Ranking minibinder variants against flagellar FliJ

The target is the flagellar protein FliJ from Eubacteriales.

Target sequence: MAGFKFRLQTFLKLKEQLEKNAKNELGIAIIKLEEEKSKLKVIEDNIDNTTNDFKNACSGVINPERIKELKTYLEHLQHAREKQKENVKREQKNVDIIRERLVEIMKERKVLENLKEKEFQEYLKDEQKKEQQQVDELVSYNESKDVPHLLDGG

Starting binder sequence: SNVKFPSSEEADKKSLDEIIAIIERFMADAIEAYANGDMETLRKVYQAAEDGLDWVKDLDKKATEGEKLDVLYIYYAFLFLYSFAKLLLSRLQ

The predicted pose of the binder on its target:
């Protein structure tokens, strides 16, 4: 690659670095989102279990203190569930913002890579012209010098 | 000194390499302004990119077939400067 220099190489390097940074940010954001979703699932499982305990406590011999305890705990869990749903929603929005930005950076990098390929192909065509000119000059020199046959036996 | 794209008359006299160098300087200015929290300079880079994109539209109308690739390079360089300045402005807010 010694001789080929892409005019927009600085822009390509910047986009490559922005892409790497955005991929890292996305990975961290996805891990955080999954953590918040796991917390929500734990709360939802606890709601299911407490609901079953409440239903069972309401059948047969009723203990008022047990009923009050289960109701209070269930209300706490339902409040925690709504709060945790907002946490999940917030982290999902963050993932979406980062993903959208990454897609735009990737599109821009691909445009620059396509331009670099076009410029490289033009560079190669120019190198072929130089090589053909060197061959043409050598052939012209040999013809003008009346050089004896260089291929005996042929 | 100031981040400002030259007038169309001045820009028309410049070579492709000179235009690319101006755009690269504006990109460096944007990076430095972002590091310093300088919103005013970032807005000037954003405006310079818009002015450059307007100039490229006129340049495209005048361009010969052999110049179309150069115009495309300039167009994308300004577009990327524009999008970069916009990103940096949004991150400071």

Every structure and outcome here reflects how a prediction model sees the interface, and none comes from a laboratory measurement.

Trial 1. In the starting binder, Ala77 and Phe84 lie on helix 4, the first against target Phe11 and the second against target Leu14 and Leu18. What does A77G/F84Y do?

Result: The variant ranks worse, with no reliable placement on the target. Glycine may loosen the helix, or the tyrosine hydroxyl may suit the leucines poorly.

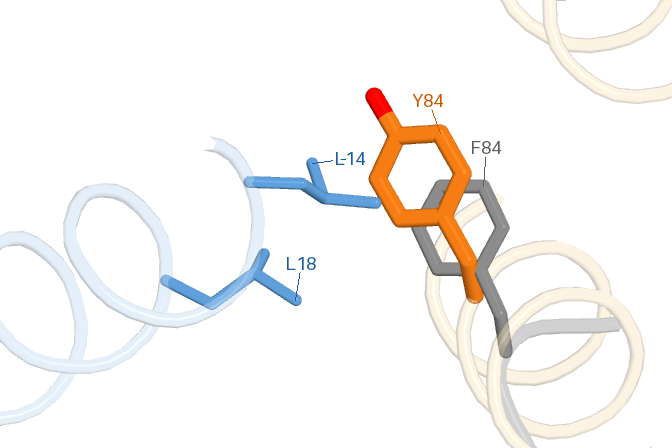
F84Y beside target Leu14 and Leu18, with the old side chain gray, the new one orange and target residues blue. Only one of the repeated predictions is pictured each time, with dashes for its possible hydrogen bonds; the description keeps to bonds found in a majority of the models.

Trial 2. Binder Ile20, on helix 2, touches target Leu8, while Ala77 meets target Phe11. How does I20Y/A77I compare with the start?

Result: Predicted affinity falls sharply, and the model cannot settle on a complex. Both mutations add bulk, so crowding is plausible.

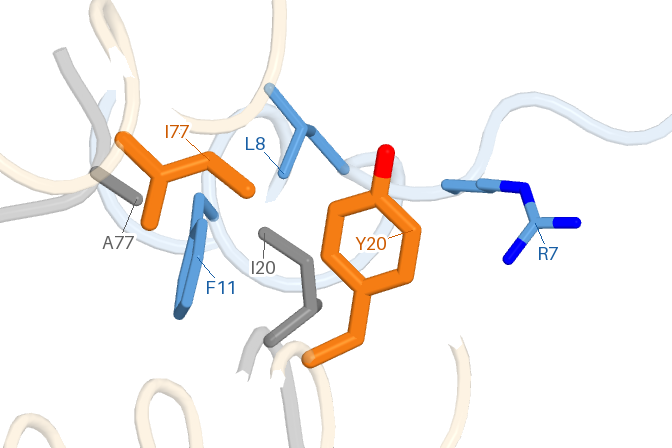
I20Y and A77I near target Arg7, Leu8 and Phe11.

Trial 3. On binder helix 4, Tyr76 rests against target Val111 and Leu115, and Phe80 against target Phe11, Lys15, Glu108 and Leu112. What follows from Y76M/F80T?

Result: The calculation strongly favors the pair, and this design becomes the current lead. Met76 contacts target Glu108, Val111 and Leu112, while Thr80 touches target Phe11 and Leu14 and hydrogen-bonds to Lys15. Binder Leu69, Leu72 and Leu79 gain contacts, although Asp70 loses its salt bridge to target Arg7. Replacing two rings with slimmer side chains may let the helix seat better, but neither mutation can take the credit alone.

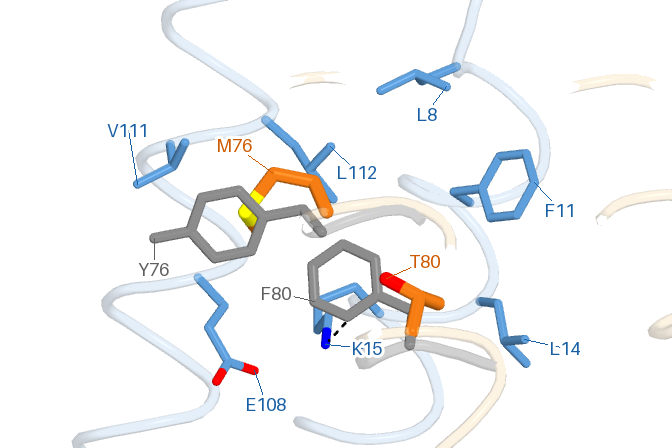
Y76M and F80T among target Phe11, Lys15, Val111 and Leu112, with the old binder superimposed on the new pose.

Trial 4. Binder Tyr73, on helix 4, touches target Arg7, Leu8 and Leu115 and hydrogen-bonds to Glu119. Binder Met76 meets target Glu108, Val111 and Leu112. How does Y73F/M76I fare?

Result: It ranks far worse than the current lead and yields no dependable pose. Phenylalanine lacks the hydrogen-bonding hydroxyl, and branched isoleucine is less adaptable than methionine. Either could matter.

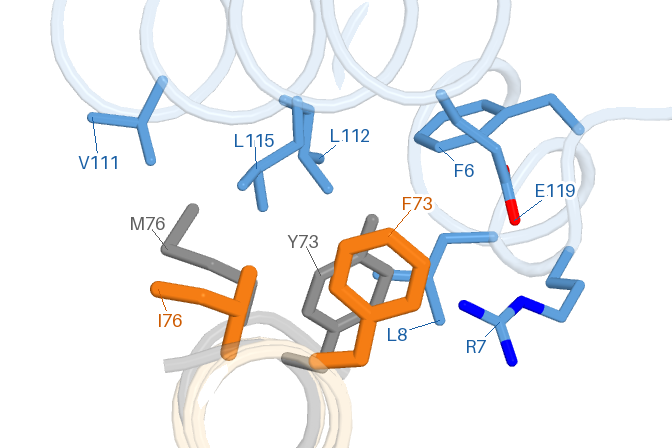
Y73F and M76I with target Arg7, Val111, Leu115 and Glu119.

Trial 5. Binder Asp17, on helix 2, forms a salt bridge with target Arg7, and Leu79, on helix 4, leans on target Glu108. What is the effect of D17E/L79E?

Result: Predicted affinity is essentially unchanged, so the current lead stays. Glu17 keeps the salt bridge, while binder Leu16 loses touch with target Arg7. Glu79 still contacts target Glu108 despite their like charges, perhaps because solvent softens the repulsion.

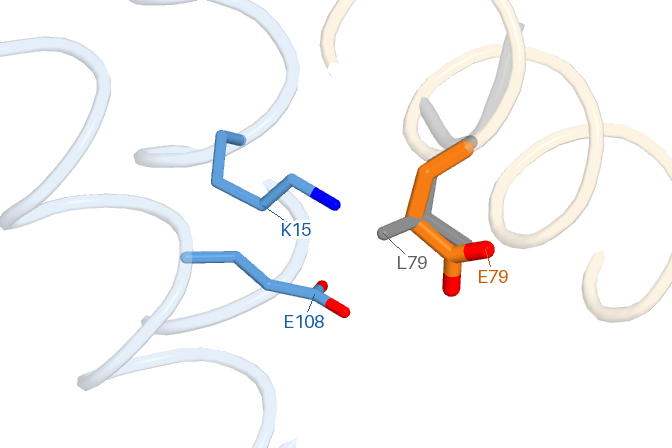
L79E beside target Lys15 and Glu108.

Trial 6. Binder Ile23, on helix 2, contacts target Phe11, and Leu79 contacts target Glu108. Where does I23V/L79F rank?

Result: It ranks worse. Both new residues keep their partners, and binder Glu24 gains a hydrogen bond to target Thr10. However, binder Met27, Leu72 and Arg91 lose their respective contacts with target Thr10, Val111 and Asn21, suggesting a shift across the interface.

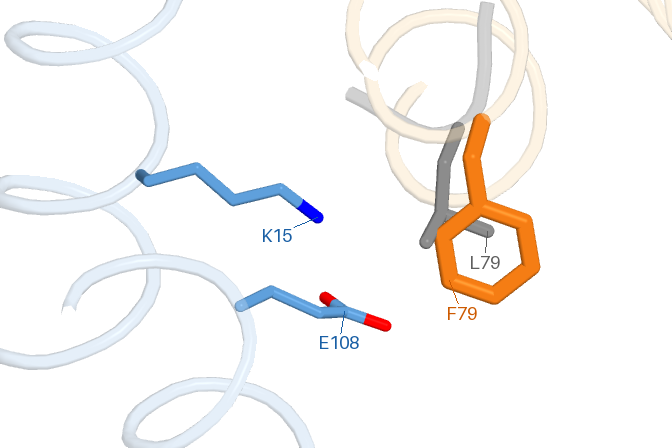
L79F beside target Lys15 and Glu108.

Trial 7. Along binder helix 2, Ile20 touches target Arg7 and Leu8, and Met27 covers target Thr10, Phe11 and Leu14. What happens with I20R/M27K?

Result: The pair is heavily disfavored by the calculation, and its binding arrangement is uncertain. The likely cost is placing positive charges against a largely nonpolar patch that also borders an arginine.

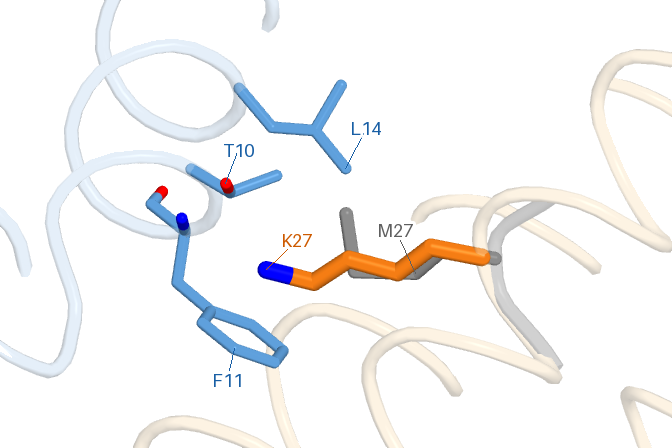
M27K near target Thr10, Phe11 and Leu14, with the variant overlaid on the earlier pose.

Trial 8. Binder Glu24, on helix 2, lies against target Phe11, and Met76 against target Glu108, Val111 and Leu112. What does E24W/M76I bring?

Result: Predicted affinity falls steeply, with no trustworthy complex. Tryptophan may be too large here. M76I also appears in trial 4, which casts suspicion on isoleucine without isolating it.

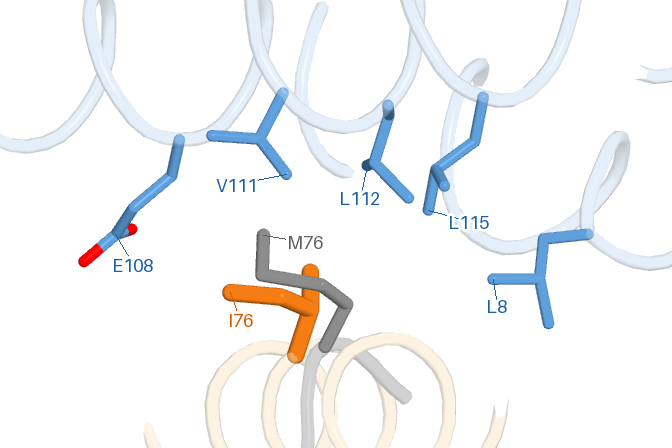
M76I near target Glu108, Val111 and Leu112, with the variant overlaid on the earlier pose.

Trial 9. Binder Ala77 faces target Phe11, and Arg91, farther along helix 4, hydrogen-bonds to target Asn21. How does A77L/R91S compare?

Result: This variant ranks far worse and cannot be placed reliably. Leucine may crowd the target ring, while serine is probably too short to keep the hydrogen bond.

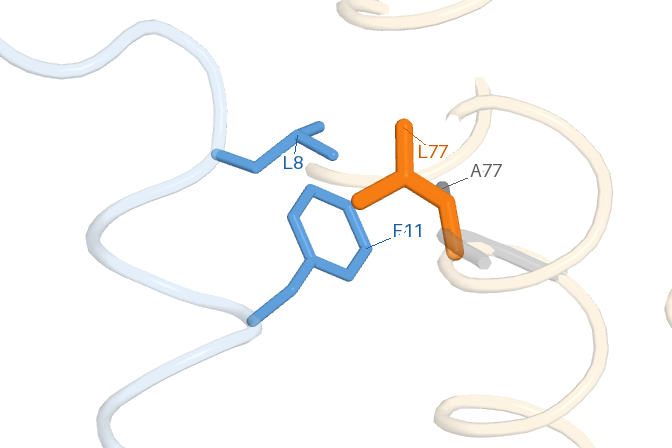
A77L near target Leu8 and Phe11, with the variant overlaid on the earlier pose.

Trial 10. With binder Met76 on target Glu108, Val111 and Leu112, and Arg91 bonded to target Asn21, what comes of M76Y/R91H?

Result: The calculation disfavors it. Tyr76 keeps target Glu108 and Val111 but misses Leu112, and His91 finds no lasting partner. Binder Leu72 also loses target Val111, though Ile20 gains target Phe11. Poorer packing or the missing hydrogen bond could explain the drop.

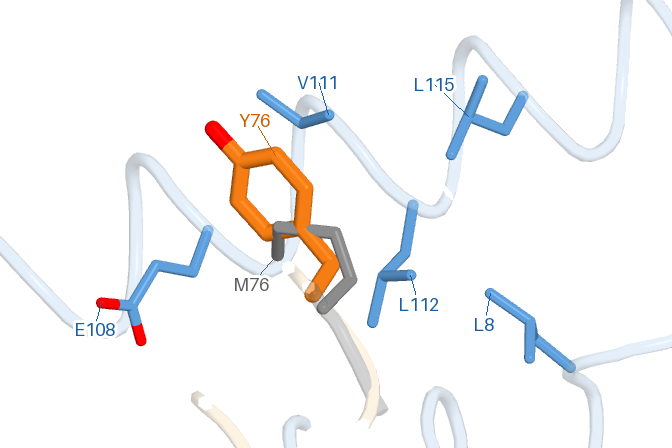
M76Y among target Glu108, Val111, Leu112 and Leu115.

Trial 11. Binder Met27 and Thr80 both touch target Phe11 and Leu14. Met27 also reaches target Thr10, and Thr80 hydrogen-bonds to target Lys15. How does M27F/T80M fare?

Result: There is a large fall in predicted affinity, and no clear pose emerges. Both side chains grow around the same target residues, so space may run short. Methionine also gives up the threonine hydroxyl.

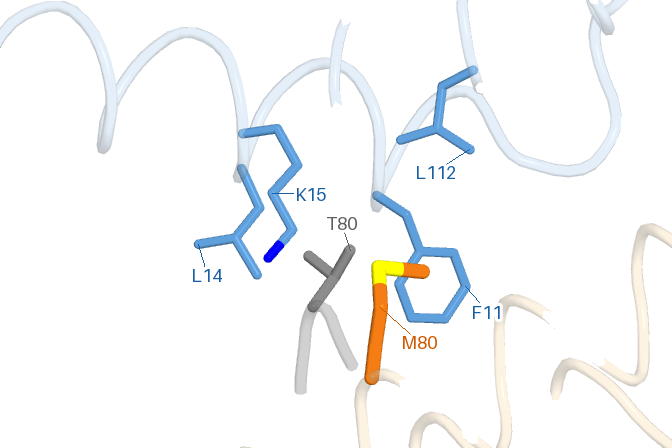
T80M with target Phe11, Leu14, Lys15 and Leu112.

Trial 12. Binder Met27 spans target Thr10, Phe11 and Leu14, while Leu69, on helix 4, touches target Lys118. What is the effect of M27V/L69S?

Result: Predicted affinity rises, and both mutations join the current lead. Val27 retains target Phe11 and Leu14, Ser69 has no consistent contact, and binder Leu16 loses target Arg7. Compact valine may fit the nonpolar patch more easily, but the contacts alone do not explain the gain.

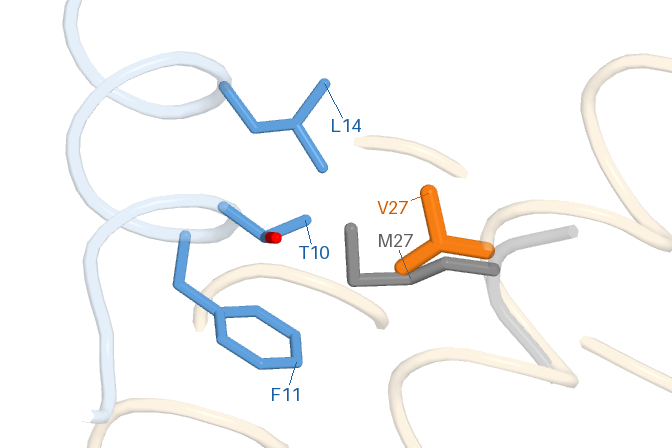
M27V beside target Thr10, Phe11 and Leu14.

Trial 13. Binder Met76 still meets target Glu108, Val111 and Leu112, and Thr80 meets target Phe11, Leu14 and Lys15. Where does M76W/T80F rank?

Result: It ranks far worse than the current lead. Trp76 touches target Val111 and Leu115, while Phe80 spreads over target Phe11, Lys15, Glu108, Val111 and Leu112 without threonine's hydrogen bond. New polar contacts form elsewhere, but binder Val27, Leu79 and Leu87 lose target Leu14, Glu108 and Asn21, respectively. Together with trial 3, this suggests that two rings here disturb the surrounding fit.

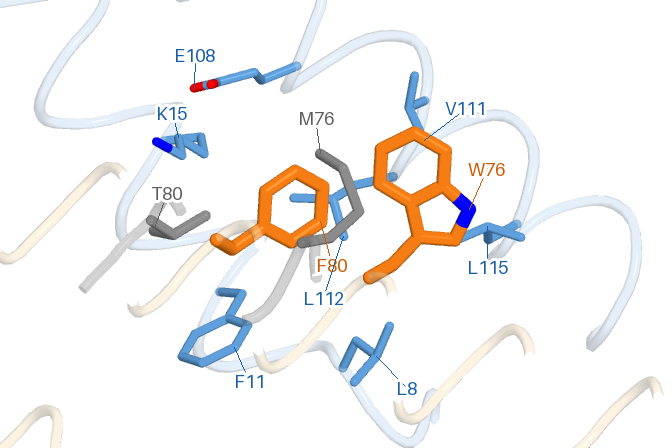
M76W and T80F among target Phe11, Lys15, Val111 and Leu115.

Trial 14. Binder Ala77 sits against target Phe11, and Leu79 against target Glu108. What does A77G/L79I do?

Result: The ranking holds about level, and the current lead is kept. Ile79 maintains its contact, Gly77 only grazes target Phe11, and binder Val27 loses that ring. Glycine seems tolerable here, which points toward F84Y as the cost in trial 1, although the backgrounds differ.

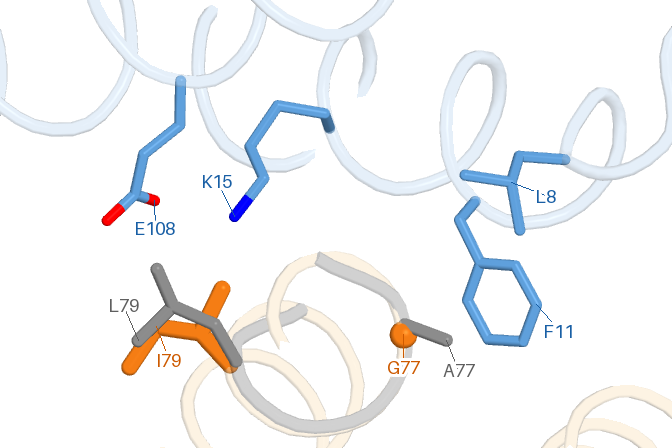
A77G and L79I with target Leu8, Phe11, Lys15 and Glu108.

Trial 15. In the current lead, binder Asp17 just brushes target Arg7, and Ala77 rests on target Phe11. What follows from D17T/A77L?

Result: The calculation strongly disfavors the pair and leaves the pose unresolved. Losing a negative charge may contribute, but trials 2 and 9 also enlarge binder position 77, making crowding the likelier cause.

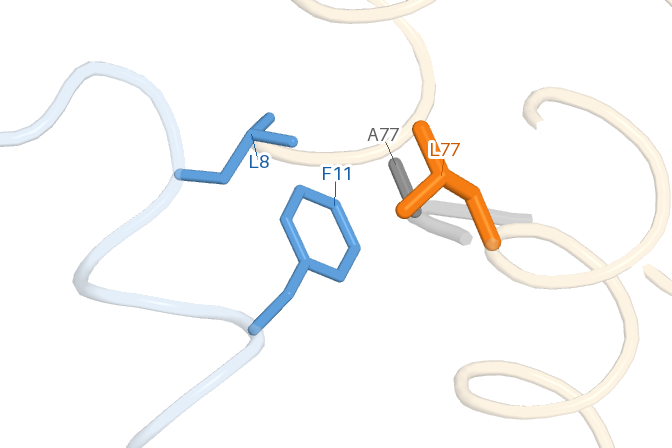
A77L beside target Leu8 and Phe11.

Trial 16. Binder Ile20 contacts target Leu8, and Phe84 contacts target Leu14. How does I20N/F84V compare?

Result: Predicted affinity falls a long way. Asn20 makes only faint contact with target Leu8 and Phe11, as does Val84 with target Leu18. Binder Thr80 loses its hydrogen bond, and Val27 and Leu87 lose target Phe11 and Asn21, respectively. Reduced nonpolar surface on both helices probably loosens the interface.

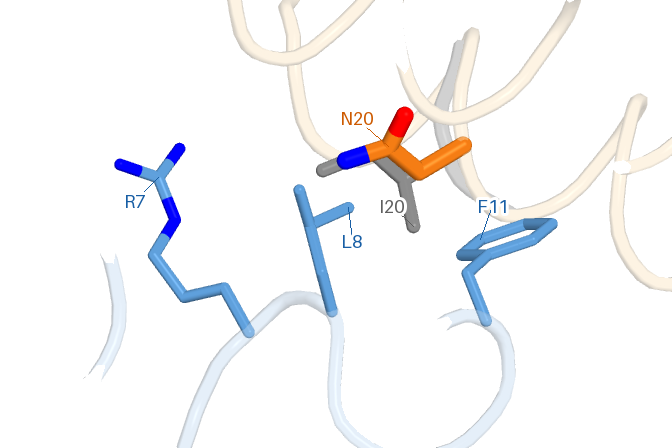
I20N near target Arg7, Leu8 and Phe11.

Trial 17. Binder Tyr73 lies across target Arg7, Leu8 and Leu115 and hydrogen-bonds to Glu119, while binder Ala77 faces target Phe11. What happens with Y73E/A77W?

Result: The variant ranks far worse, without a credible bound arrangement. Glutamate removes the ring and could repel target Glu119, and tryptophan probably overfills the space alanine occupies.

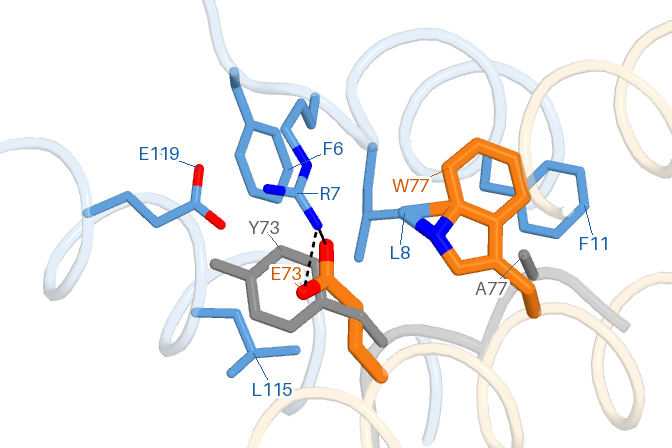
Y73E and A77W with target Arg7, Leu8, Phe11 and Glu119.

The best design overall comes from trial 12. It carries M27V/L69S/Y76M/F80T, ranks far better than the start and has a confidently predicted interface.

Final binder sequence: SNVKFPSSEEADKKSLDEIIAIIERFVADAIEAYANGDMETLRKVYQAAEDGLDWVKDLDKKATEGEKSDVLYIYMAFLTLYSFAKLLLSRLQ

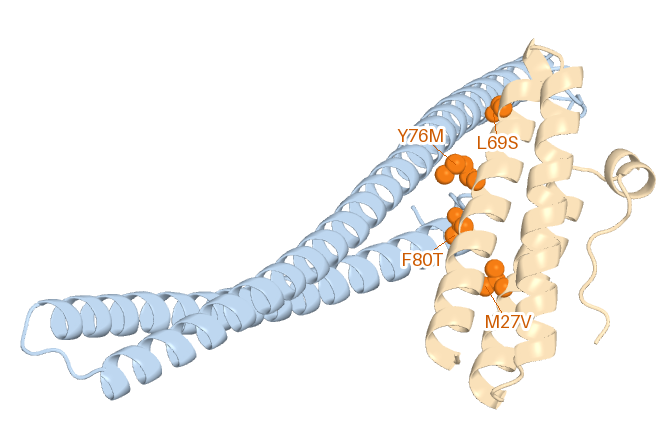
The whole final complex, with the target pale blue, the binder pale orange and side chains that differ from the start as orange spheres.

The predictions favor a binder whose helices 2 and 4 present a close-fitting, mostly nonpolar face to target Leu8, Phe11, Leu14, Val111, Leu112 and Leu115. Because the mutations come in pairs, preferences at single positions are inferences. On binder helix 2, these are aliphatic side chains: Ile20, Ile23 and compact Val27. On helix 4, they are Tyr73 with its hydroxyl toward target Glu119, flexible Met76, a very small residue at 77, Thr80 bonded to target Lys15, and Phe84 against target Leu14. Binder Leu72 and Leu87 extend the packing, while Glu24 and Arg91 hydrogen-bond to target Thr10 and Asn21.

Binder positions 17, 69 and 79 appear to allow some variation. The calculations argue against anything bulky at 77, aromatic rings at both 76 and 80, isoleucine at 76, replacing Tyr73, and charged or polar side chains in place of the nonpolar ones at 20 and 27.